The target is an EscU/YscU/HrcU family type III secretion system export apparatus switch protein from Enterobacterales.

Target sequence: MEYSTQELLDEPMKKVIRDSSAVIVNPTHVAIGIYFDPDNGIMPLVSLKCINDKALAVKAYAKKVGTPVVRYPELARKLYHKYHLFDVMIDQDLLNVMDILIWLKKIEIEGLLRDEMDYTCH

Starting binder sequence: MSGYKNLQEAFEDIIRRAKGDEEEAKRLALEFIEELDREEGGLSKEQKEALYEWFLKFYKARKRR

Co-folded model of the target and the binder:
């Protein structure tokens, strides 16, 4: 069976992926989008939550369009089960998302972004 | 987290309590960050700096409507 994973994504979802600051993944199971737009007064929030085939499609599209994809299986799973859109709380999970955003900014400034990055060094 | 559901609600409350006084808003934001530092078992210097920078941007965005 040879499906294009992009066929699982409509244009609204594609726009959400493009506008997200990062997509945190458990590689084949979970994709969690993080939207962060501080210049417009928007603190980090969950922009999308997808599993299985749709998560694979999200990851592939994010890589195609340059949205950072971050491998962090434990955080992706925790955010999927614990949080909804606009339910970003200040706790250890939110702090871990902050660390990712700070880290991605440093990598971007240094010109070291890749199509998928691994954040499991703790 | 100090009785707030998320970071945005905390920042909105700080701005409301400051009643348009930017220096008071900054003071309240620093108090919030210090309180969060105690609650979460310690924040890194980078996390504290990011929170303050994020608050300042949030504040500016709210002034522009």
């Amino acid at each position: 069976m040879e499906y294009s994973t992009q066929e699982l994504l409509d244009e609204p979802m594609k726009k959400v992926i493009r506008d997200s600051s990062a997509v945190i993944v458990n590689p084949t199971h979970v994709a969690i989008g993080i939207y962060f737009d501080p210049d417009n007064g928007i603190m980090p929030l969950v922009s999308l939550k997808c599993i299985n085939d749709k998560a694979l499609a999200v990851k592939a599209y994010a890589k195609k369009v340059g949205t950072p994809v971050v491998r962090y299986p434990e955080l992706a799973r925790k955010l999927y089960h614990k949080y909804h859109l606009f339910d970003v709380m200040i706790d250890q999970d939110l702090l871990n998302v902050m660390d990712i955003l700070i880290w991605l900014k440093k990598i971007e400034i240094e010109g070291l972004l890749r199509d998928e990055m691994d954040y499991t060094c703790h | 987290m100090s009785g707030y559901k998320n970071l945005q609600e905390a920042f909105e409350d700080i701005i409301r309590r400051a009643k348009g006084d930017e220096e008071e808003a900054k003071r309240l934001a620093l108090e919030f960050i210090e309180e969060l530092d105690r609650e979460e078992g310690g924040l890194s210097k980078e996390q504290k700096e990011a929170l303050y920078e994020w608050f300042l941007k949030f504040y500016k965005a709210r002034k522009r409507r």

All structures and effects on binding described here are computed, and none has been tested by experiment.

## Mutant 1: position 22

E22->L leaves the calculated outcome essentially unchanged. Neither glutamate nor leucine at this position in the binder's second helix makes a steady contact with the target, and the starting design is retained.

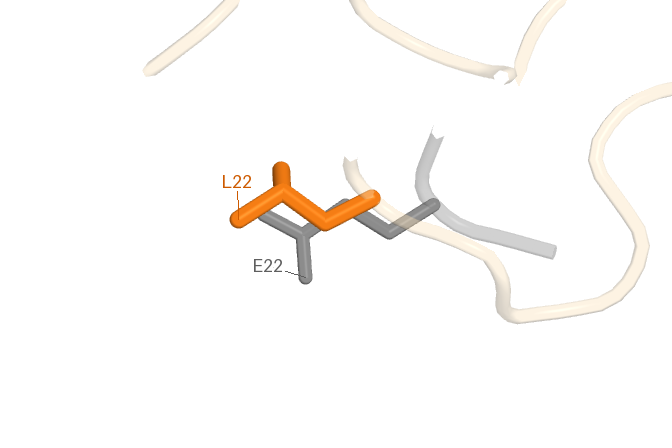
E22->L, with no target residue near enough to draw; close-ups show old side chains in gray, new ones in orange and target residues in blue. Here and below, any dashes link polar atoms that lie close in one sampled model; a bond that most other predictions lack is treated as absent in the text.

## Mutant 2: positions 1, 54 and 58

M1->I + W54->F + F58->W is strongly disfavored by the calculation. In the starting binder, M1 touches target I90, W54 lies against target F36, M43, P44, M98 and L101, and F58 covers target G41 and M43. The mutant cannot be placed reliably. A smaller ring at 54 may underfill that hydrophobic patch while a larger one at 58 crowds it, but the effects cannot be separated.

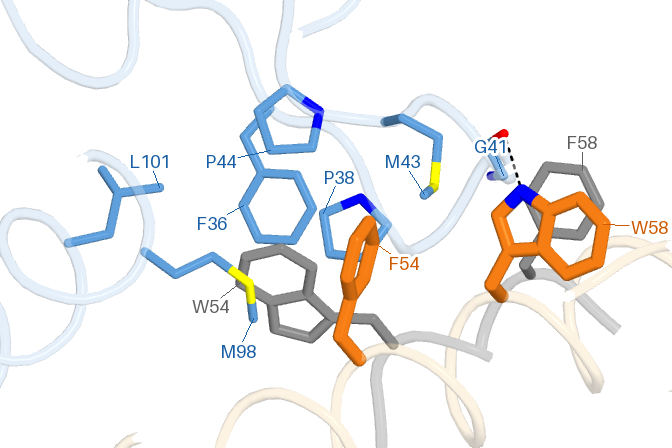
W54->F + F58->W with target F36, P38, G41, M43, P44, M98 and L101.

## Mutant 3: positions 40, 46 and 63

The calculation favors E40->Q + E46->D + K63->M, which becomes the best design so far. Q40 keeps the contact with target L95 while shedding a negative charge near target D91, a plausible benefit. D46 preserves the salt bridge to target K106 and adds contact with I102, whereas position 63 has no steady partner. No single mutation can be credited.

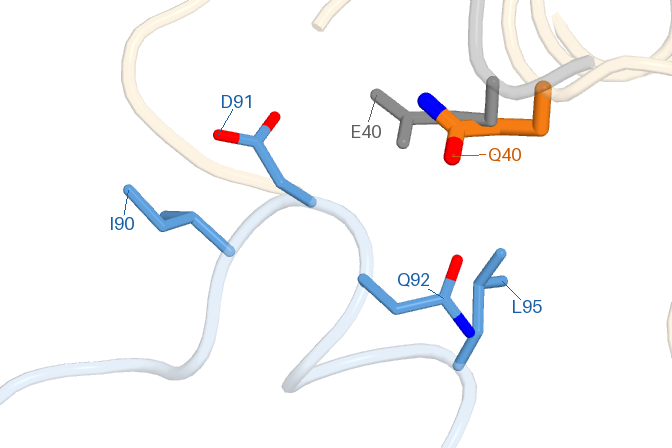
E40->Q with target I90, D91, Q92 and L95.

## Mutant 4: positions 40, 46 and 54

Q40->M + D46->E + W54->K is heavily disfavored. No dependable complex emerges, so the fate of the contacts with target L95, I102 and K106 is unknown. The likeliest cause is K54, which puts a flexible, charged side chain where tryptophan covered a broad nonpolar surface.

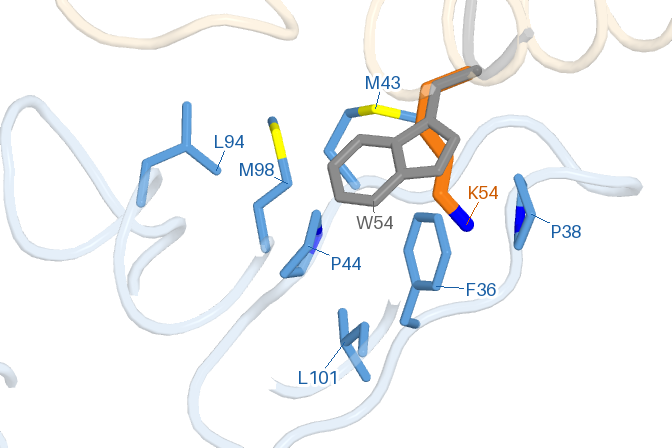
W54->K, overlaid on the earlier design's pose, with target F36, P38, M43, P44, L94, M98 and L101.

## Mutant 5: position 36

L36->F is favored and is carried forward. Leucine in the binder's second helix made no steady target contact, but phenylalanine reaches target D91, L94 and L95, probably filling space beside the two leucines. Binder Q40 also gains a hydrogen bond to D91, although binder E39 now sits near that same acid. Binder M1 shifts from target L94 to I90, and D46 loses target I102.

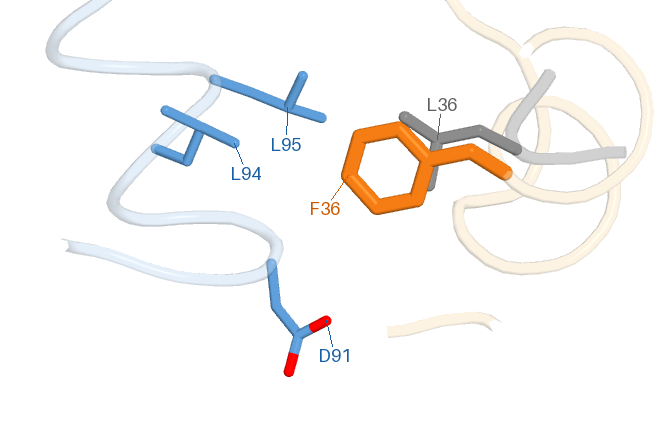
L36->F with target D91, L94 and L95.

## Mutant 6: positions 46, 47 and 65

The calculation is indifferent to D46->E + Q47->R + R65->Q, and the set is dropped. Either acid at 46 pairs with target K106, and position 65 makes no steady contact. R47 replaces glutamine's hydrogen bond to target D99 with a salt bridge and touches L95 as well as M98. Binder F36 meanwhile loses target D91 and L94, perhaps offsetting any gain.

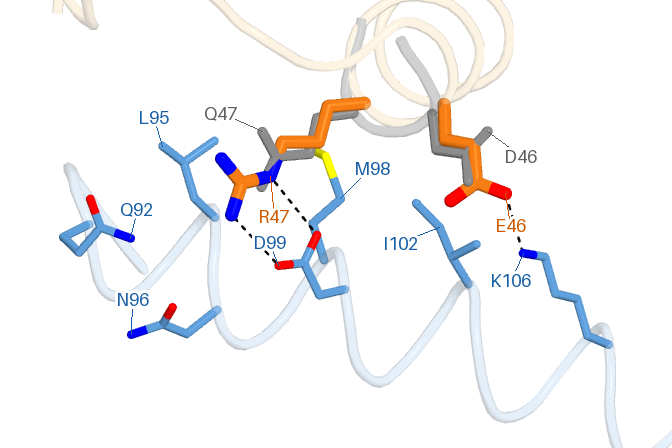
Q47->R + D46->E with target Q92, L95, N96, M98, D99, I102 and K106.

## Mutant 7: positions 2, 12 and 46

S2->L + E12->D + D46->E is favored by the calculation and becomes the best design so far. The longer acid at 46 keeps the salt bridge to target K106 and regains contact with I102, while positions 2 and 12 have no steady target partners. Binder F36 loses its contact with target D91, and Q47 packs less against D99. Since D46->E also appears in neutral mutant 6, the gain cannot be assigned to it alone.

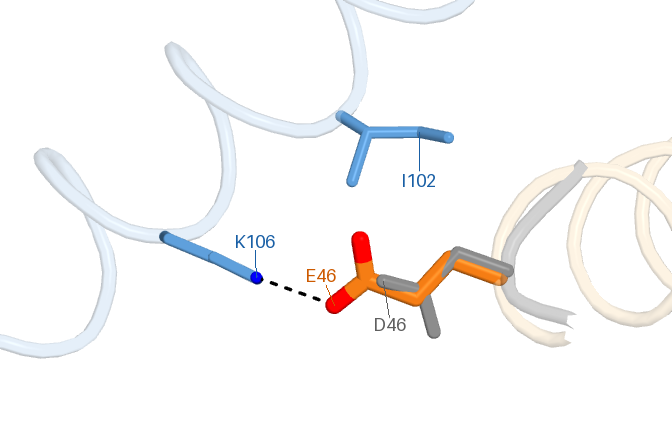
D46->E with target I102 and K106.

## Mutant 8: positions 1, 15 and 40

The calculation strongly disfavors M1->L + I15->V + Q40->E. E40 still touches target L95, but the hydrogen bond to target D91 gives way to an encounter between like charges, the reverse of the charge removal in mutant 3. L1 also gives up target I90 and only grazes D91 and L94. Position 15 makes no steady target contact, though valine could alter the binder's own packing.

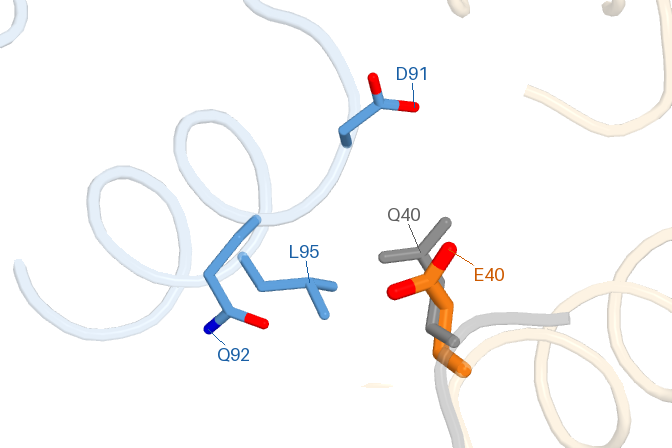
Q40->E with target D91, Q92 and L95.

## Mutant 9: position 11

F11->N is disfavored. Phenylalanine in the binder's first helix rests on target M43, which the small, polar asparagine hardly reaches, and binder F36 also loses target L94. The methionine appears to need a substantial nonpolar surface against it.

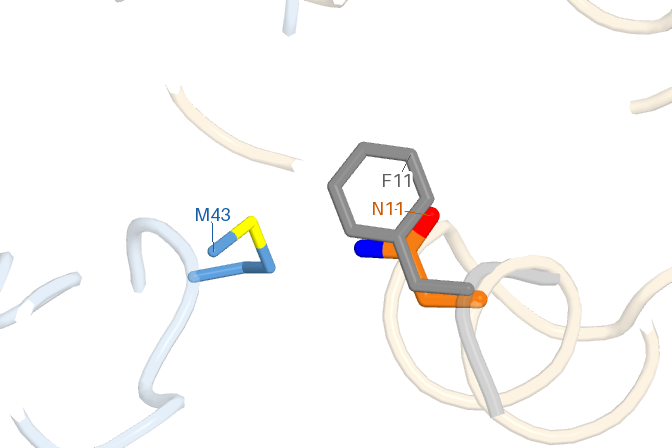
F11->N with target M43.

## Mutant 10: positions 8, 11 and 51

Q8->W + F11->I + L51->Y is disfavored by a wide margin. Previously, Q8 hydrogen-bonded to the backbone of target M43, both Q8 and F11 packed against that residue, and L51 met target M98. The mutant's placement is too uncertain to define new contacts. Added bulk at 8 and 51 or the missing ring at 11 could each contribute.

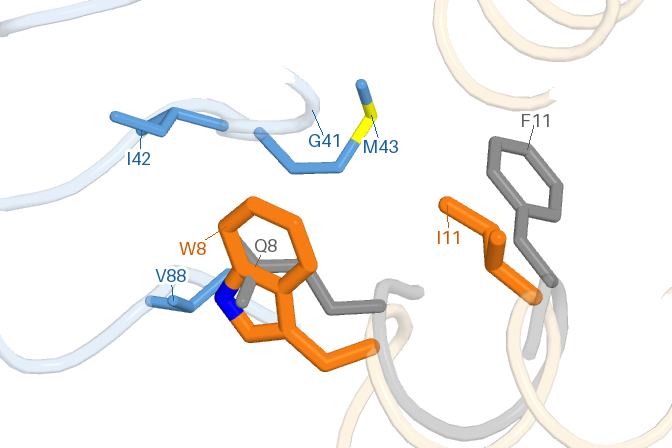
Q8->W + F11->I, overlaid on the earlier design's pose, with target G41, I42, M43 and V88.

## Mutant 11: position 62

R62->Q is neither favored nor disfavored, and is not kept. Arginine only brushes target N40 and G41, and glutamine makes no steady contact. Binder R65 gains a hydrogen bond to the backbone of target N40, without evident net benefit.

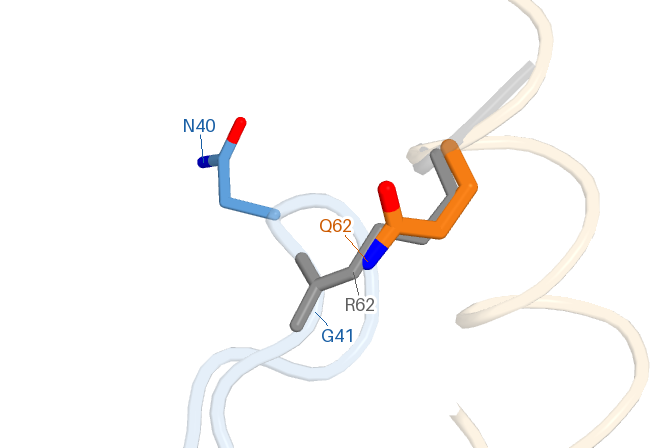
R62->Q with target N40 and G41.

## Mutant 12: position 46

E46->S makes little difference to the calculation, so glutamate stays. Serine forfeits the salt bridge to target K106 and most contact with I102, and binder L7 loses target L94. The ion pair thus seems dispensable, perhaps because water competes for charges at the interface's edge.

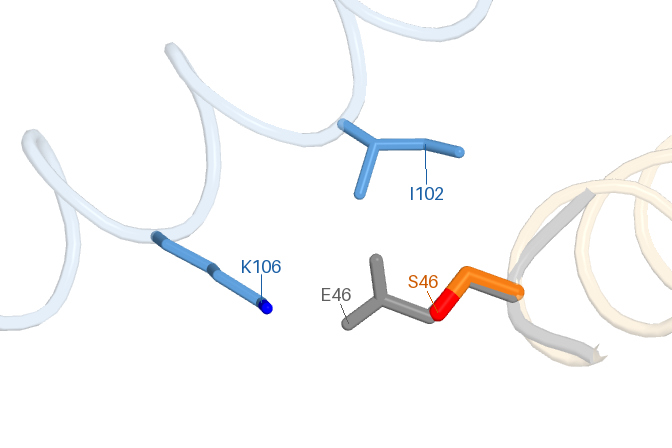
E46->S with target I102 and K106.

## Mutant 13: positions 20, 47 and 61

G20->D + Q47->R + A61->V is sharply disfavored. R47 again forms a salt bridge with target D99, V61 touches target D39 as well as N40, and binder K57 pairs with target D39. However, binder M1 loses target I90, Q8 its backbone hydrogen bond to M43, and F36 its contact with L94. Because R47 is tolerated in mutant 6, suspicion falls on the bulkier V61 or on replacing flexible G20 in a loop without steady target contact.

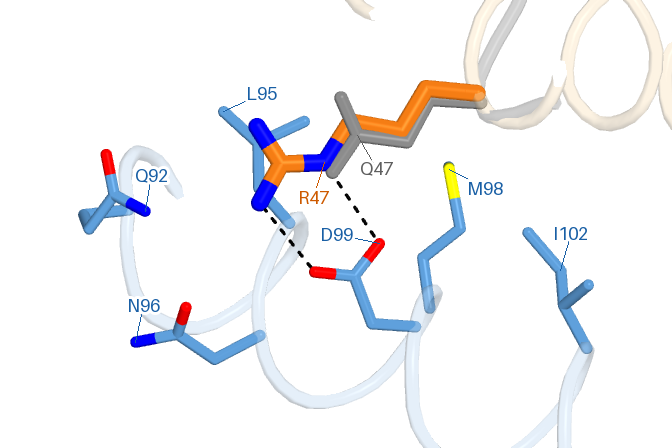
Q47->R with target Q92, L95, N96, M98, D99 and I102.

## Mutant 14: position 11

The calculation treats F11->Y as about equivalent, and phenylalanine is retained. Tyrosine lies against target M43 just as phenylalanine does. Set beside the asparagine result, this suggests that the ring matters and an added hydroxyl does not.

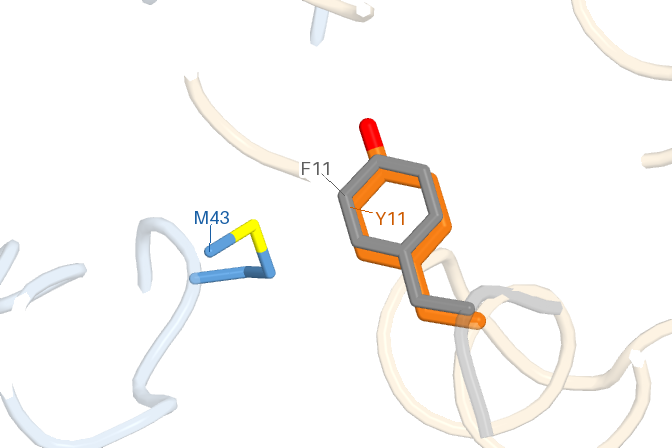
F11->Y with target M43.

## Mutant 15: position 57

K57->A has no appreciable calculated effect and is not adopted. Alanine still touches target P38, suggesting that the part of the side chain nearest the backbone suffices and that lysine's charge adds little.

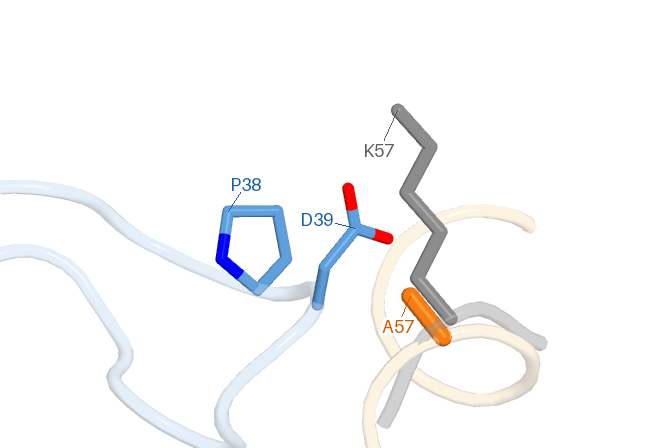
K57->A with target P38 and D39.

## Mutant 16: position 58

F58->M is disfavored by the calculation. Both side chains contact target G41, and binder Q8 even gains a hydrogen bond to that glycine's backbone, so the contacts do not explain the loss. A flat, rigid ring may simply cover the loop better than a flexible chain.

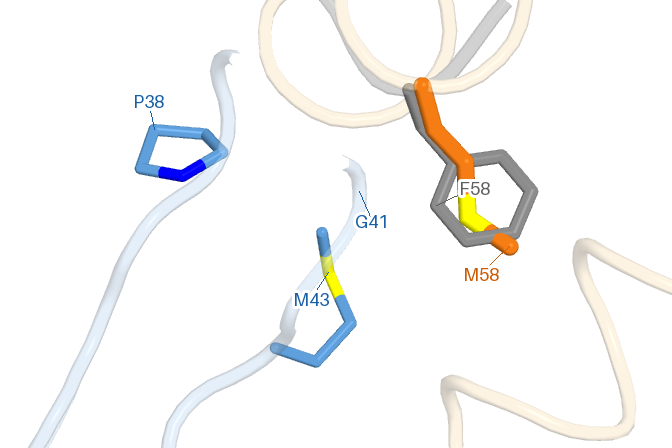
F58->M with target P38, G41 and M43.

## Mutant 17: position 39

The calculation disfavors E39->P. Proline removes the like charge near target D91 and makes no steady contact itself. Although binder M1 gains target L94, F36 loses it, and Q40 loses both its hydrogen bond and its packing with D91. Proline lacks a backbone NH and probably distorts the helix carrying these two residues.

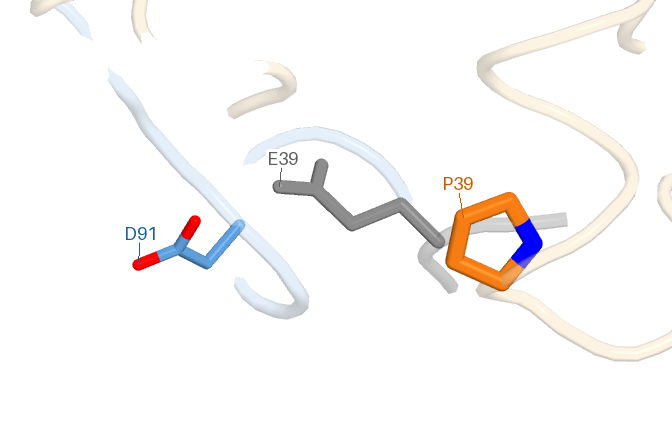
E39->P with target D91.

## The design and its target

The best design overall is mutant 7, which the calculation strongly favors over the start and models with a confident interface. It carries S2->L + E12->D + L36->F + E40->Q + K63->M, with position 46 restored to glutamate.

Final binder sequence: MLGYKNLQEAFDDIIRRAKGDEEEAKRLALEFIEEFDREQGGLSKEQKEALYEWFLKFYKARMRR

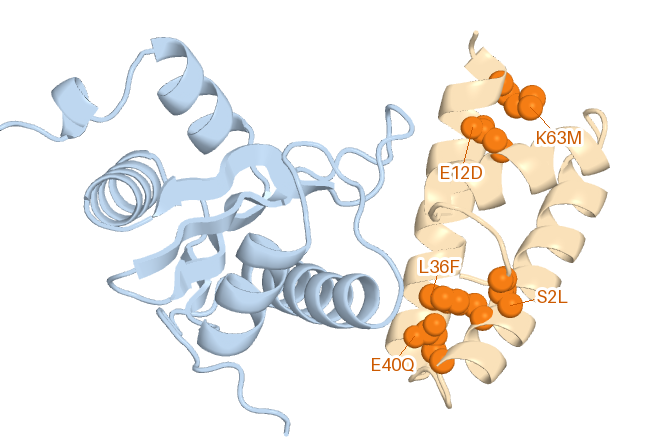
The final complex, with the target in pale blue, the binder in pale orange and side chains that differ from the start as orange spheres.

The predictions favor a binder that covers the target's hydrophobic surface with aromatic side chains. Binder W54 makes the broadest contact, spanning target F36, M43, P44, M98 and L101, although it is never mutated alone. Single mutations support phenylalanine at binder position 36 against target L94 and L95, phenylalanine or tyrosine at 11 against M43, and phenylalanine at 58 over G41. Binder L7, A50 and L51 complete the nonpolar surface.

Among the polar contacts, the modeled preference is for neutral Q40 beside target D91, with Q8 bonding to the backbone of target M43 and Q47 to D99. Salt bridges seem to matter less, as position 46 accepts serine and extra ion pairs bring no evident gain. Positions 22, 57 and 62 also tolerate the substitutions tried. The calculations argue against a small polar residue at 11, methionine at 58 and proline at 39 and, on the weaker evidence of combined mutations, against an acid at 40 or any replacement of W54.